# Binding an acidic helical face and the glycine-rich loop beside it

How can one small protein grip two chemically different surfaces? This site, on a helix-hairpin-helix domain-containing protein from Odoribacteraceae, combines helices rich in aspartate and glutamate with a loop of glycines and aromatic rings. Carboxylates and exposed backbone need polar partners to replace the water they lose, while rings offer nonpolar surface to bury.

The target: MLVKINKPLKGYGYFGGETAELPDDVAAKFINSGAAIMIQKTEGGEDDNTLPEDLPMRDLLYENGYESVEQILDAKETLTDVKGIGNASACRIIEFCGNYEG

The starting 79-residue minibinder: SKKRILRFLKKELRKLKKEVKLEQKFKLRLTRLLINFMKKQGASKKLIRKYRRIFMRQKSPREDGEDIVENFVIRFMNQ

This is the structural model for those sequences.
Amino acid sequence: MLVKINKPLKGYGYFGGETAELPDDVAAKFINSGAAIMIQKTEGGEDDNTLPEDLPMRDLLYENGYESVEQILDAKETLTDVKGIGNASACRIIEFCGNYEG
Amino acid sequence: SKKRILRFLKKELRKLKKEVKLEQKFKLRLTRLLINFMKKQGASKKLIRKYRRIFMRQKSPREDGEDIVENFVIRFMNQ
């Protein structure tokens, strides 16, 4: 049974936000407790960079695990902790993301 | 051994919980901790990129940190 994991599954090696194929009895247990939800087949193209093409430092952000404007805005106070992002770059990134929300 | 590695990473996790209160900064620091361990174990760039995405997707890493570390050791050390 294919599921999306809501939180890390203690002792099973799965993390929140992952898609996993689990034995039906294990999957049912987690679905009943609210730890996972049943989903249909996985999509392809997981390696595609879906960040906006005009985003300042787009490739660096993608390589550091940022995959969406929302994720970057959530992390705006910590962008300068990413190697290669200084204060000026962080400001440009935040300004772009704030104007993009549309 | 898995047990010794788990104890080490849990110790580092405890230090990080005391040092970093901001959830997004904690996520970044925890991700670096685990990725640096993977690099020391000789993990490929592809595997490192996969795990970095996983760790950066976690919503509550301060609350879930022990489970994240335990599941990482289980999954990564069984590869």
């Amino acid at each position: 049974m294919l599921v999306k994991i809501n939180k890390p599954l203690k002792g099973y090696g799965y993390f929140g936000g992952e898609t996993a194929e689990l034995p039906d009895d294990v999957a049912a247990k987690f679905i009943n407790s609210g730890a996972a939800i049943m989903i249909q087949k996985t999509e392809g193209g997981e390696d595609d960079n879906t960040l906006p093409e005009d985003l300042p430092m787009r490739d660096l952000l993608y390589e550091n695990g940022y995959e969406s404007v929302e994720q970057i805005l959530d992390a705006k106070e910590t962008l300068t902790d990413v190697k290669g992002i200084g204060n000026a770059s962080a400001c440009r990134i935040i300004e772009f993301c704030g104007n993009y929300e549309g | 051994s898995k047990k010794r590695i788990l104890r080490f990473l849990k110790k580092e996790l405890r230090k990080l919980k005391k040092e970093v209160k901001l959830e997004q900064k904690f996520k970044l620091r925890l991700t670096r901790l685990l990725i640096n361990f993977m690099k020391k174990q000789g993990a490929s760039k592809k595997l490192i990129r996969k795990y970095r995405r996983i760790f950066m997707r976690q919503k509550s890493p301060r609350e879930d940190g022990e489970d994240i570390v335990e599941n990482f050791v289980i999954r990564f050390m069984n590869q």

Every structure and outcome here was predicted by computer, and none was measured. Each design was made from, and compared with, the best one so far, called the template.

## 1. I68->N

I68->N, in binder helix 4, was predicted to impair binding. The isoleucine had rested against the target's F15, and the variant could not be placed reliably on the target. Trading hydrocarbon for an amide may have weakened that contact in this template, which stayed unchanged.

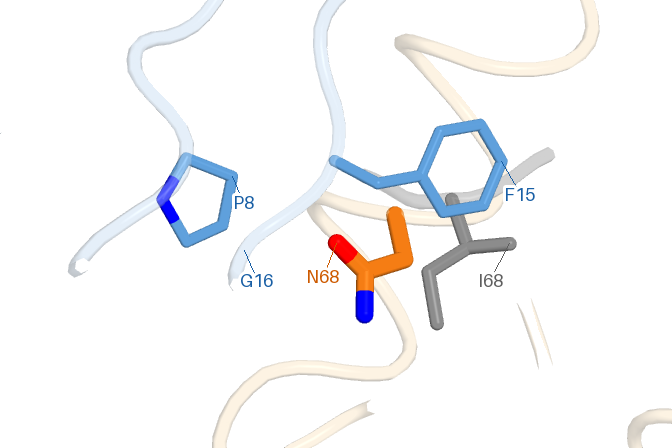
I68->N is shown near the target's P8, F15 and G16, with the old side chain gray, the new one orange and target residues blue. The close-ups each come from a single predicted structure, whose polar contacts are dashed; the text counts only contacts that most of the models share.

## 2. L28->I + D64->P

With L28->I + D64->P, predicted affinity fell, and the binder's position became uncertain. L28, in helix 2, had leaned on the target's D81, while D64, in helix 4, had touched the target's P8 and formed a salt bridge with its K7. Proline removes that charge, and both new residues suit helices less well, so either could have been responsible.

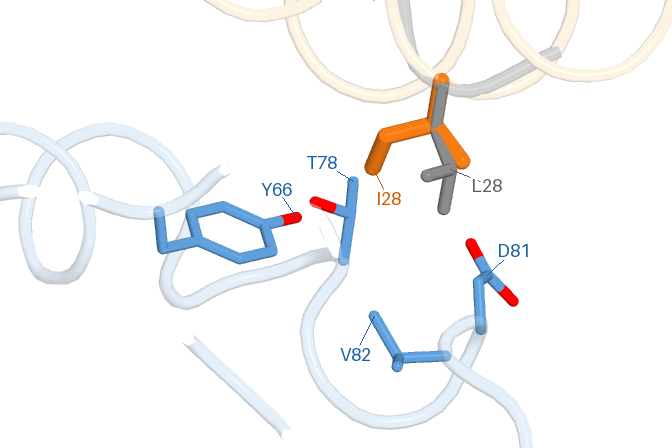
L28->I is shown near the target's Y66, T78, D81 and V82, with the variant laid onto the earlier pose.

## 3. R49->T + D64->E + I68->N

R49->T + D64->E + I68->N was predicted to destabilize the complex, and no dependable arrangement emerged. R49, in helix 3, had only grazed the target's D47 and Y62, and glutamate kept the charge that binder D64 had offered the target's K7. Since I68->N had already fared worse alone, this said little about its companions.

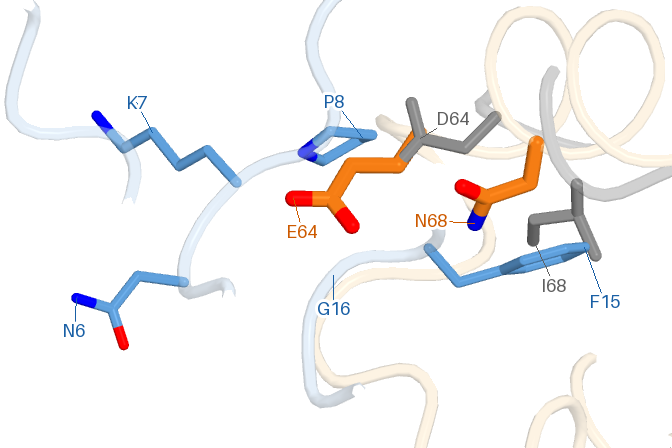
D64->E and I68->N are shown with the target's K7, P8 and F15.

## 4. Q24->Y + L28->Q + R32->L

The helix 2 edits Q24->Y + L28->Q + R32->L lowered predicted affinity, leaving the binding mode unresolved. Binder Q24 had contacted the target's D74 and A75, and both L28 and R32 had met its D81, the arginine through a hydrogen bond to the backbone. Leucine cannot supply that bond, one possible cost among several.

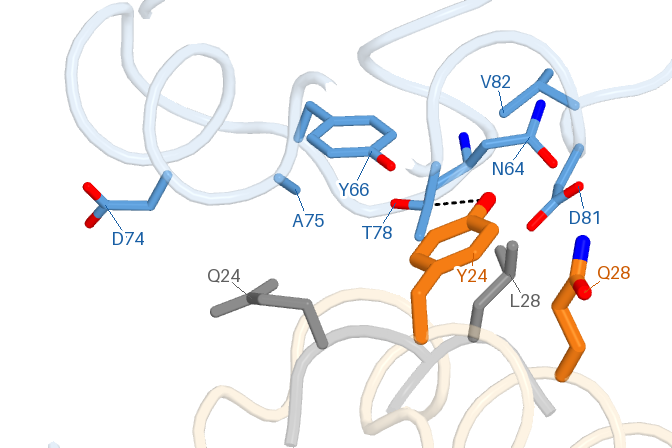
Q24->Y and L28->Q are shown near the target's D74, A75, T78 and D81.

## 5. K25->L

K25->L left predicted binding about the same. Like the lysine, the leucine lay against the target's T78, and it also reached D81. Binder R29 and R32 gained salt bridges to that aspartate, and R52 bonded to the backbone of the target's E63. The extra contacts brought no clear benefit, and the edit was not kept.

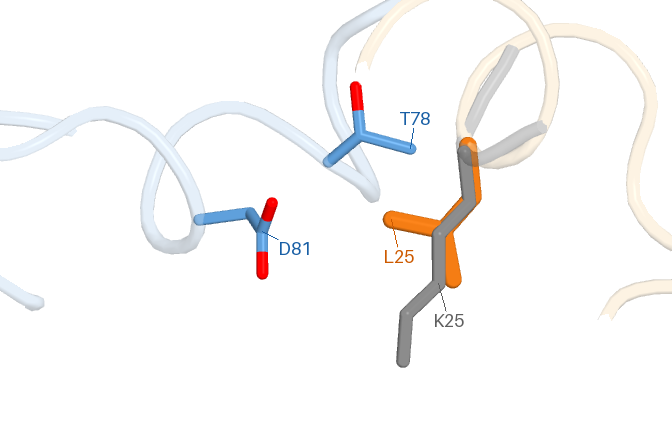
K25->L is shown beside the target's T78 and D81.

## 6. R52->V + R53->N

R52->V + R53->N, in helix 3, was predicted to impair binding and gave no trustworthy structure of the complex. R52 had contacted the target's N64. R53 had formed salt bridges with the target's D47 and E67 and a hydrogen bond to its E46 backbone. Removing long, positive side chains from such acidic surroundings was a plausible cause.

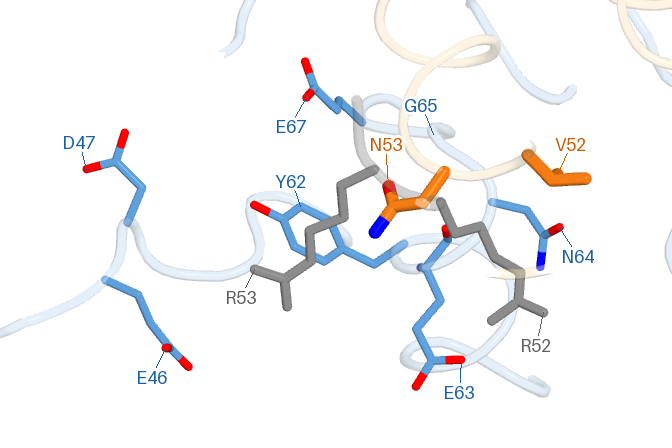
R52->V and R53->N are shown with the target's E46, D47, N64 and E67.

## 7. L28->A

L28->A was predicted to stabilize the complex, and the design became the template. Where leucine had met the target's D81, alanine sat against T78. Binder R32 gained a salt bridge to the target's D81, L22 reached its D74, and Q24 exchanged its A75 for Q71, while binder R53 lost the target's E46 and D47.

A smaller side chain probably let helix 2 settle differently and left the aspartate to a charged partner. That would also fit the earlier isoleucine and glutamine variants, although both carried other edits.

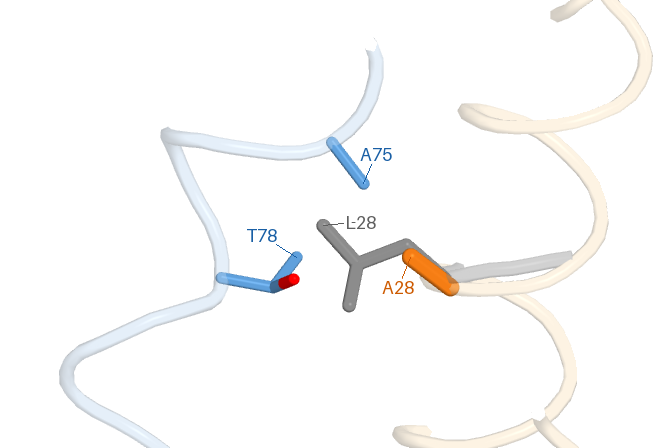
L28->A is shown near the target's A75 and T78, with the old binder laid onto the new pose.

## 8. L22->N + R49->T

Predicted affinity rose with L22->N + R49->T, and both edits were carried forward. At binder loop position 22, asparagine touched the target's D74 more lightly than leucine had. At 49, a salt bridge to the target's E63 gave way to simple contact by threonine. An amide may suit an acidic neighbor better than leucine does, but the contacts did not explain the gain.

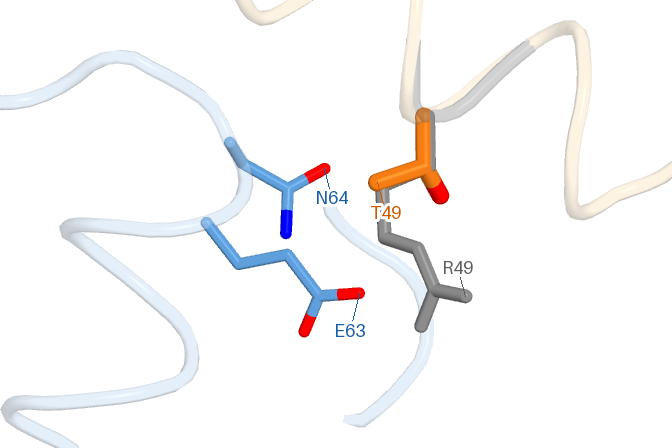
R49->T is shown beside the target's E63 and N64.

## 9. N22->S + T49->S + E63->D

N22->S + T49->S + E63->D was predicted to destabilize the complex greatly. Position 22 still brushed the target's D74, but S49 only skimmed its E63 and N64, and binder D63 lost the glutamate's faint contact with the target's K7. Every edit shortened a side chain, yet these small contact losses hardly accounted for so large a drop. The template stood.

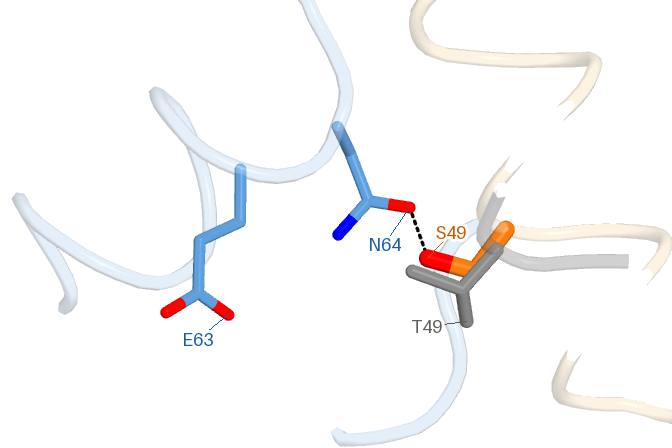
T49->S is shown beside the target's E63 and N64.

## 10. I68->A

I68->A made little difference to predicted affinity and was not adopted. Isoleucine had touched the target's P8 and F15, and alanine kept only F15. Binder Q58 lost the target's G16, while R29 gained a salt bridge to its E77. A large hydrophobic side chain was apparently unnecessary at 68 in this template.

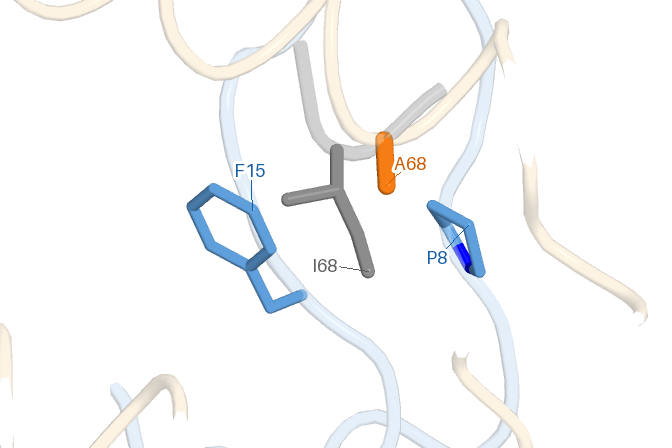
I68->A is shown near the target's P8 and F15.

## 11. R32->I + D64->N + N71->H

Predicted affinity fell sharply with R32->I + D64->N + N71->H, and the model found no convincing placement. R32 had paired with the target's D81, and binder D64 had touched its P8. N71, in helix 4, had hydrogen-bonded to the backbone of the target's L9, G11, G13 and Y14. A bulkier histidine ring would struggle to copy that amide's geometry, though the lost salt bridge could also have mattered.

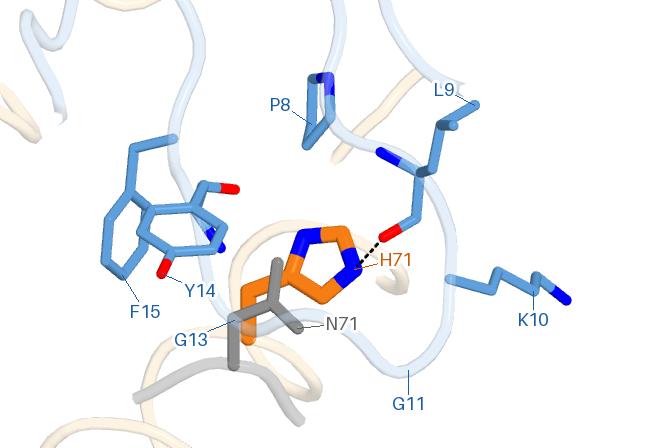
N71->H is shown against the target's loop, including L9, G11, G13, Y14 and F15.

## 12. K45->S + D67->E

K45->S + D67->E was predicted to improve binding and became the template. K45, in helix 3, had lain against the target's like-charged K83, which serine scarcely reached. Binder E67 kept the aspartate's contacts with the target's P8 and K10. Relief of repulsion or the longer reach at 67 might have helped, but neither was tested alone.

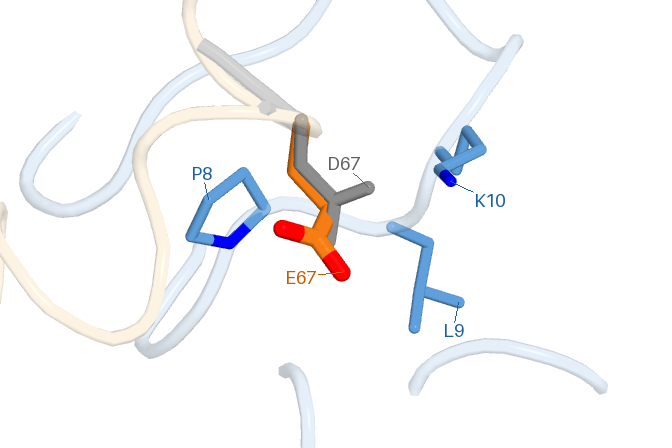
D67->E is shown with the target's P8, L9 and K10.

## 13. K25->L + D64->E + E67->L

K25->L + D64->E + E67->L raised predicted affinity, and all three were kept. Binder position 25 traded a hydrogen bond to the target's D74 backbone for contact with A75 and E77, and binder R29 gained a salt bridge to E77. Binder E64 gave up the target's K7 and P8.

Binder L67 still met the target's P8 and K10, where it could suit the proline ring and the lysine's hydrocarbon stem. K25->L had been neutral earlier, so any benefit from it presumably depended on context.

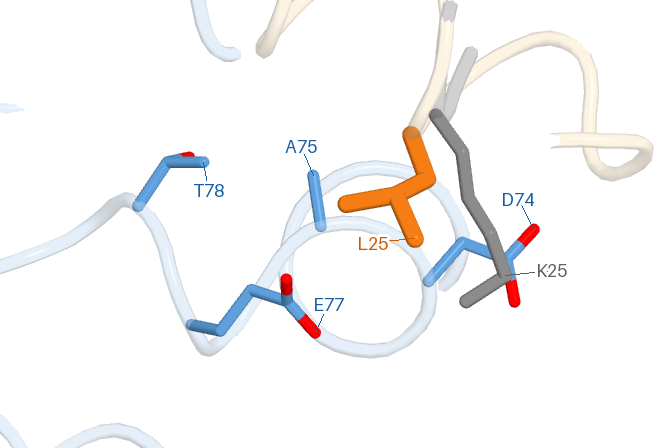
K25->L is shown near the target's D74, A75, E77 and T78.

## 14. S45->K + G65->A + I68->N

S45->K + G65->A + I68->N was predicted to stabilize the complex and became the template. The restored K45 again met the target's K83, arguing against a decisive repulsion there. Binder N68 kept contact with the target's F15, while binder Y51 gained its E18, R57 its Y62 and E64 its P8.

Like the glycine before it, binder A65 made no lasting target contact, but alanine favors helices and may have steadied helix 4. I68->N, unfavorable in the starting design, was at least tolerated in this setting.

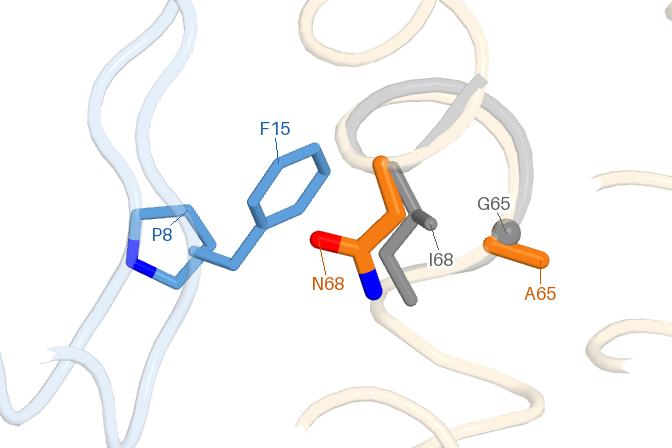
I68->N and G65->A are shown with the target's P8 and F15.

## 15. T49->F + L67->I

T49->F + L67->I was predicted to impair binding severely, so neither was kept. Phenylalanine made only glancing contact with the target's E63 and N64, while I67 retained its P8 and K10. Binder Y51 lost its hydrogen bond to the target's E18, and K45 lost its K83. The large ring may have shifted helix 3, or the branched isoleucine may have strained helix 4.

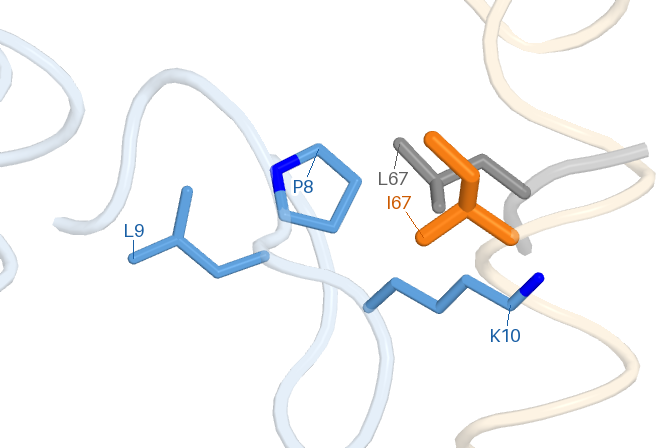
L67->I is shown with the target's P8, L9 and K10.

## 16. R53->L + R75->Q

With R53->L + R75->Q, predicted affinity dropped steeply, and the complex could not be modelled with confidence. R53 had bonded to the target's E63 backbone and lain along its N64 and G65. R75, in helix 4, had bonded to the target's G13 backbone, touched its Y14 and formed a salt bridge with its E18. Removing both arginines probably loosened the hold on both surfaces, and the template remained.

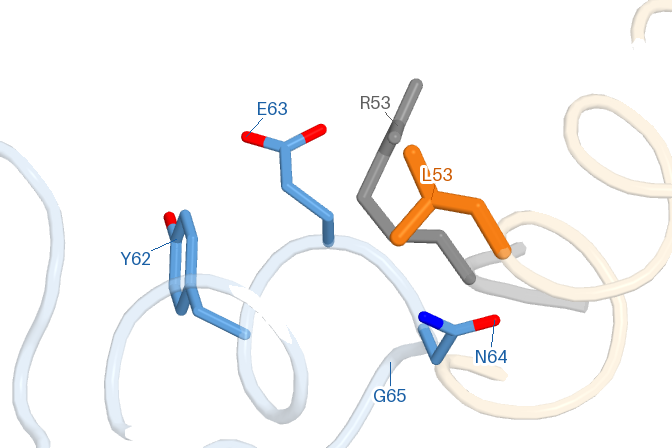
R53->L is shown beside the target's Y62, E63, N64 and G65.

## 17. L25->Y + K27->L + F76->Y

L25->Y + K27->L + F76->Y was predicted to destabilize the complex markedly and was set aside. Position 25 moved from the target's E77 to T78, and binder R29 and R32 lost their bonds to E77. Position 27 lost a slight contact with the target's Q71, and both Y76 and binder Y51 came away from its F15. A bulky ring at 25 or an added hydroxyl at 76 could each have disturbed the fit.

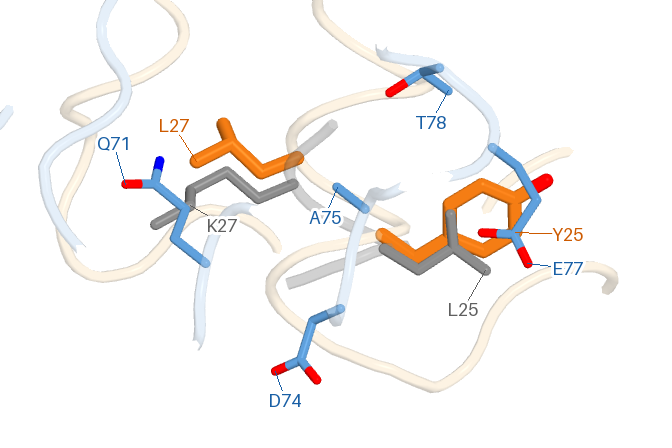
L25->Y and K27->L are shown near the target's Q71, E77 and T78.

## What this target wants from a binder

Design 14 was the best overall, with a confidently modelled interface and far better predicted binding than the start. It carried L22->N + K25->L + L28->A + R49->T + D64->E + G65->A + D67->L + I68->N.

Its sequence: SKKRILRFLKKELRKLKKEVKNEQLFKARLTRLLINFMKKQGASKKLITKYRRIFMRQKSPREEAELNVENFVIRFMNQ

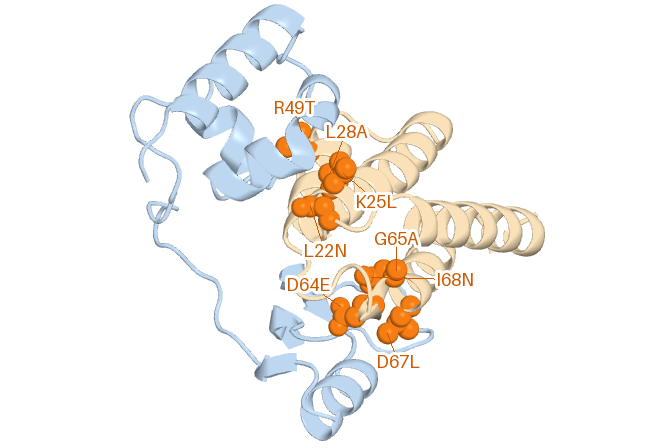
The whole final complex is shown with the target pale blue, the binder pale orange and side chains that differ from the start as orange spheres.

Along the acidic helices, the predictions favored binder arginines: R29 and R32 for the target's E77 and D81, and R52, R53 and R57 for its stretch from Y62 to E67. A small residue at binder position 28, facing the target's T78, was the only improvement traced to a single edit. Binder N22 hydrogen-bonded to the target's D74, and T49 fitted against its E63, where serine and phenylalanine both appeared in much poorer designs.

At the loop, the predictions favored the amide of binder N71 for the exposed backbone and R75 for the target's G13 and E18. Binder Y51, I54, F55, F72 and F76 gathered around the target's F15, and L67 covered its P8 and K10. The preference at binder position 68 depended on context.

The predictions argued against replacing binder R32, R53, N71 or R75, and against aromatic bulk at 25 or 49, although each warning came from combined edits. Overall, they favored nonpolar cover for the target's F15, hydrogen bond donors for its backbone and carboxylates, and compact side chains where the helices meet.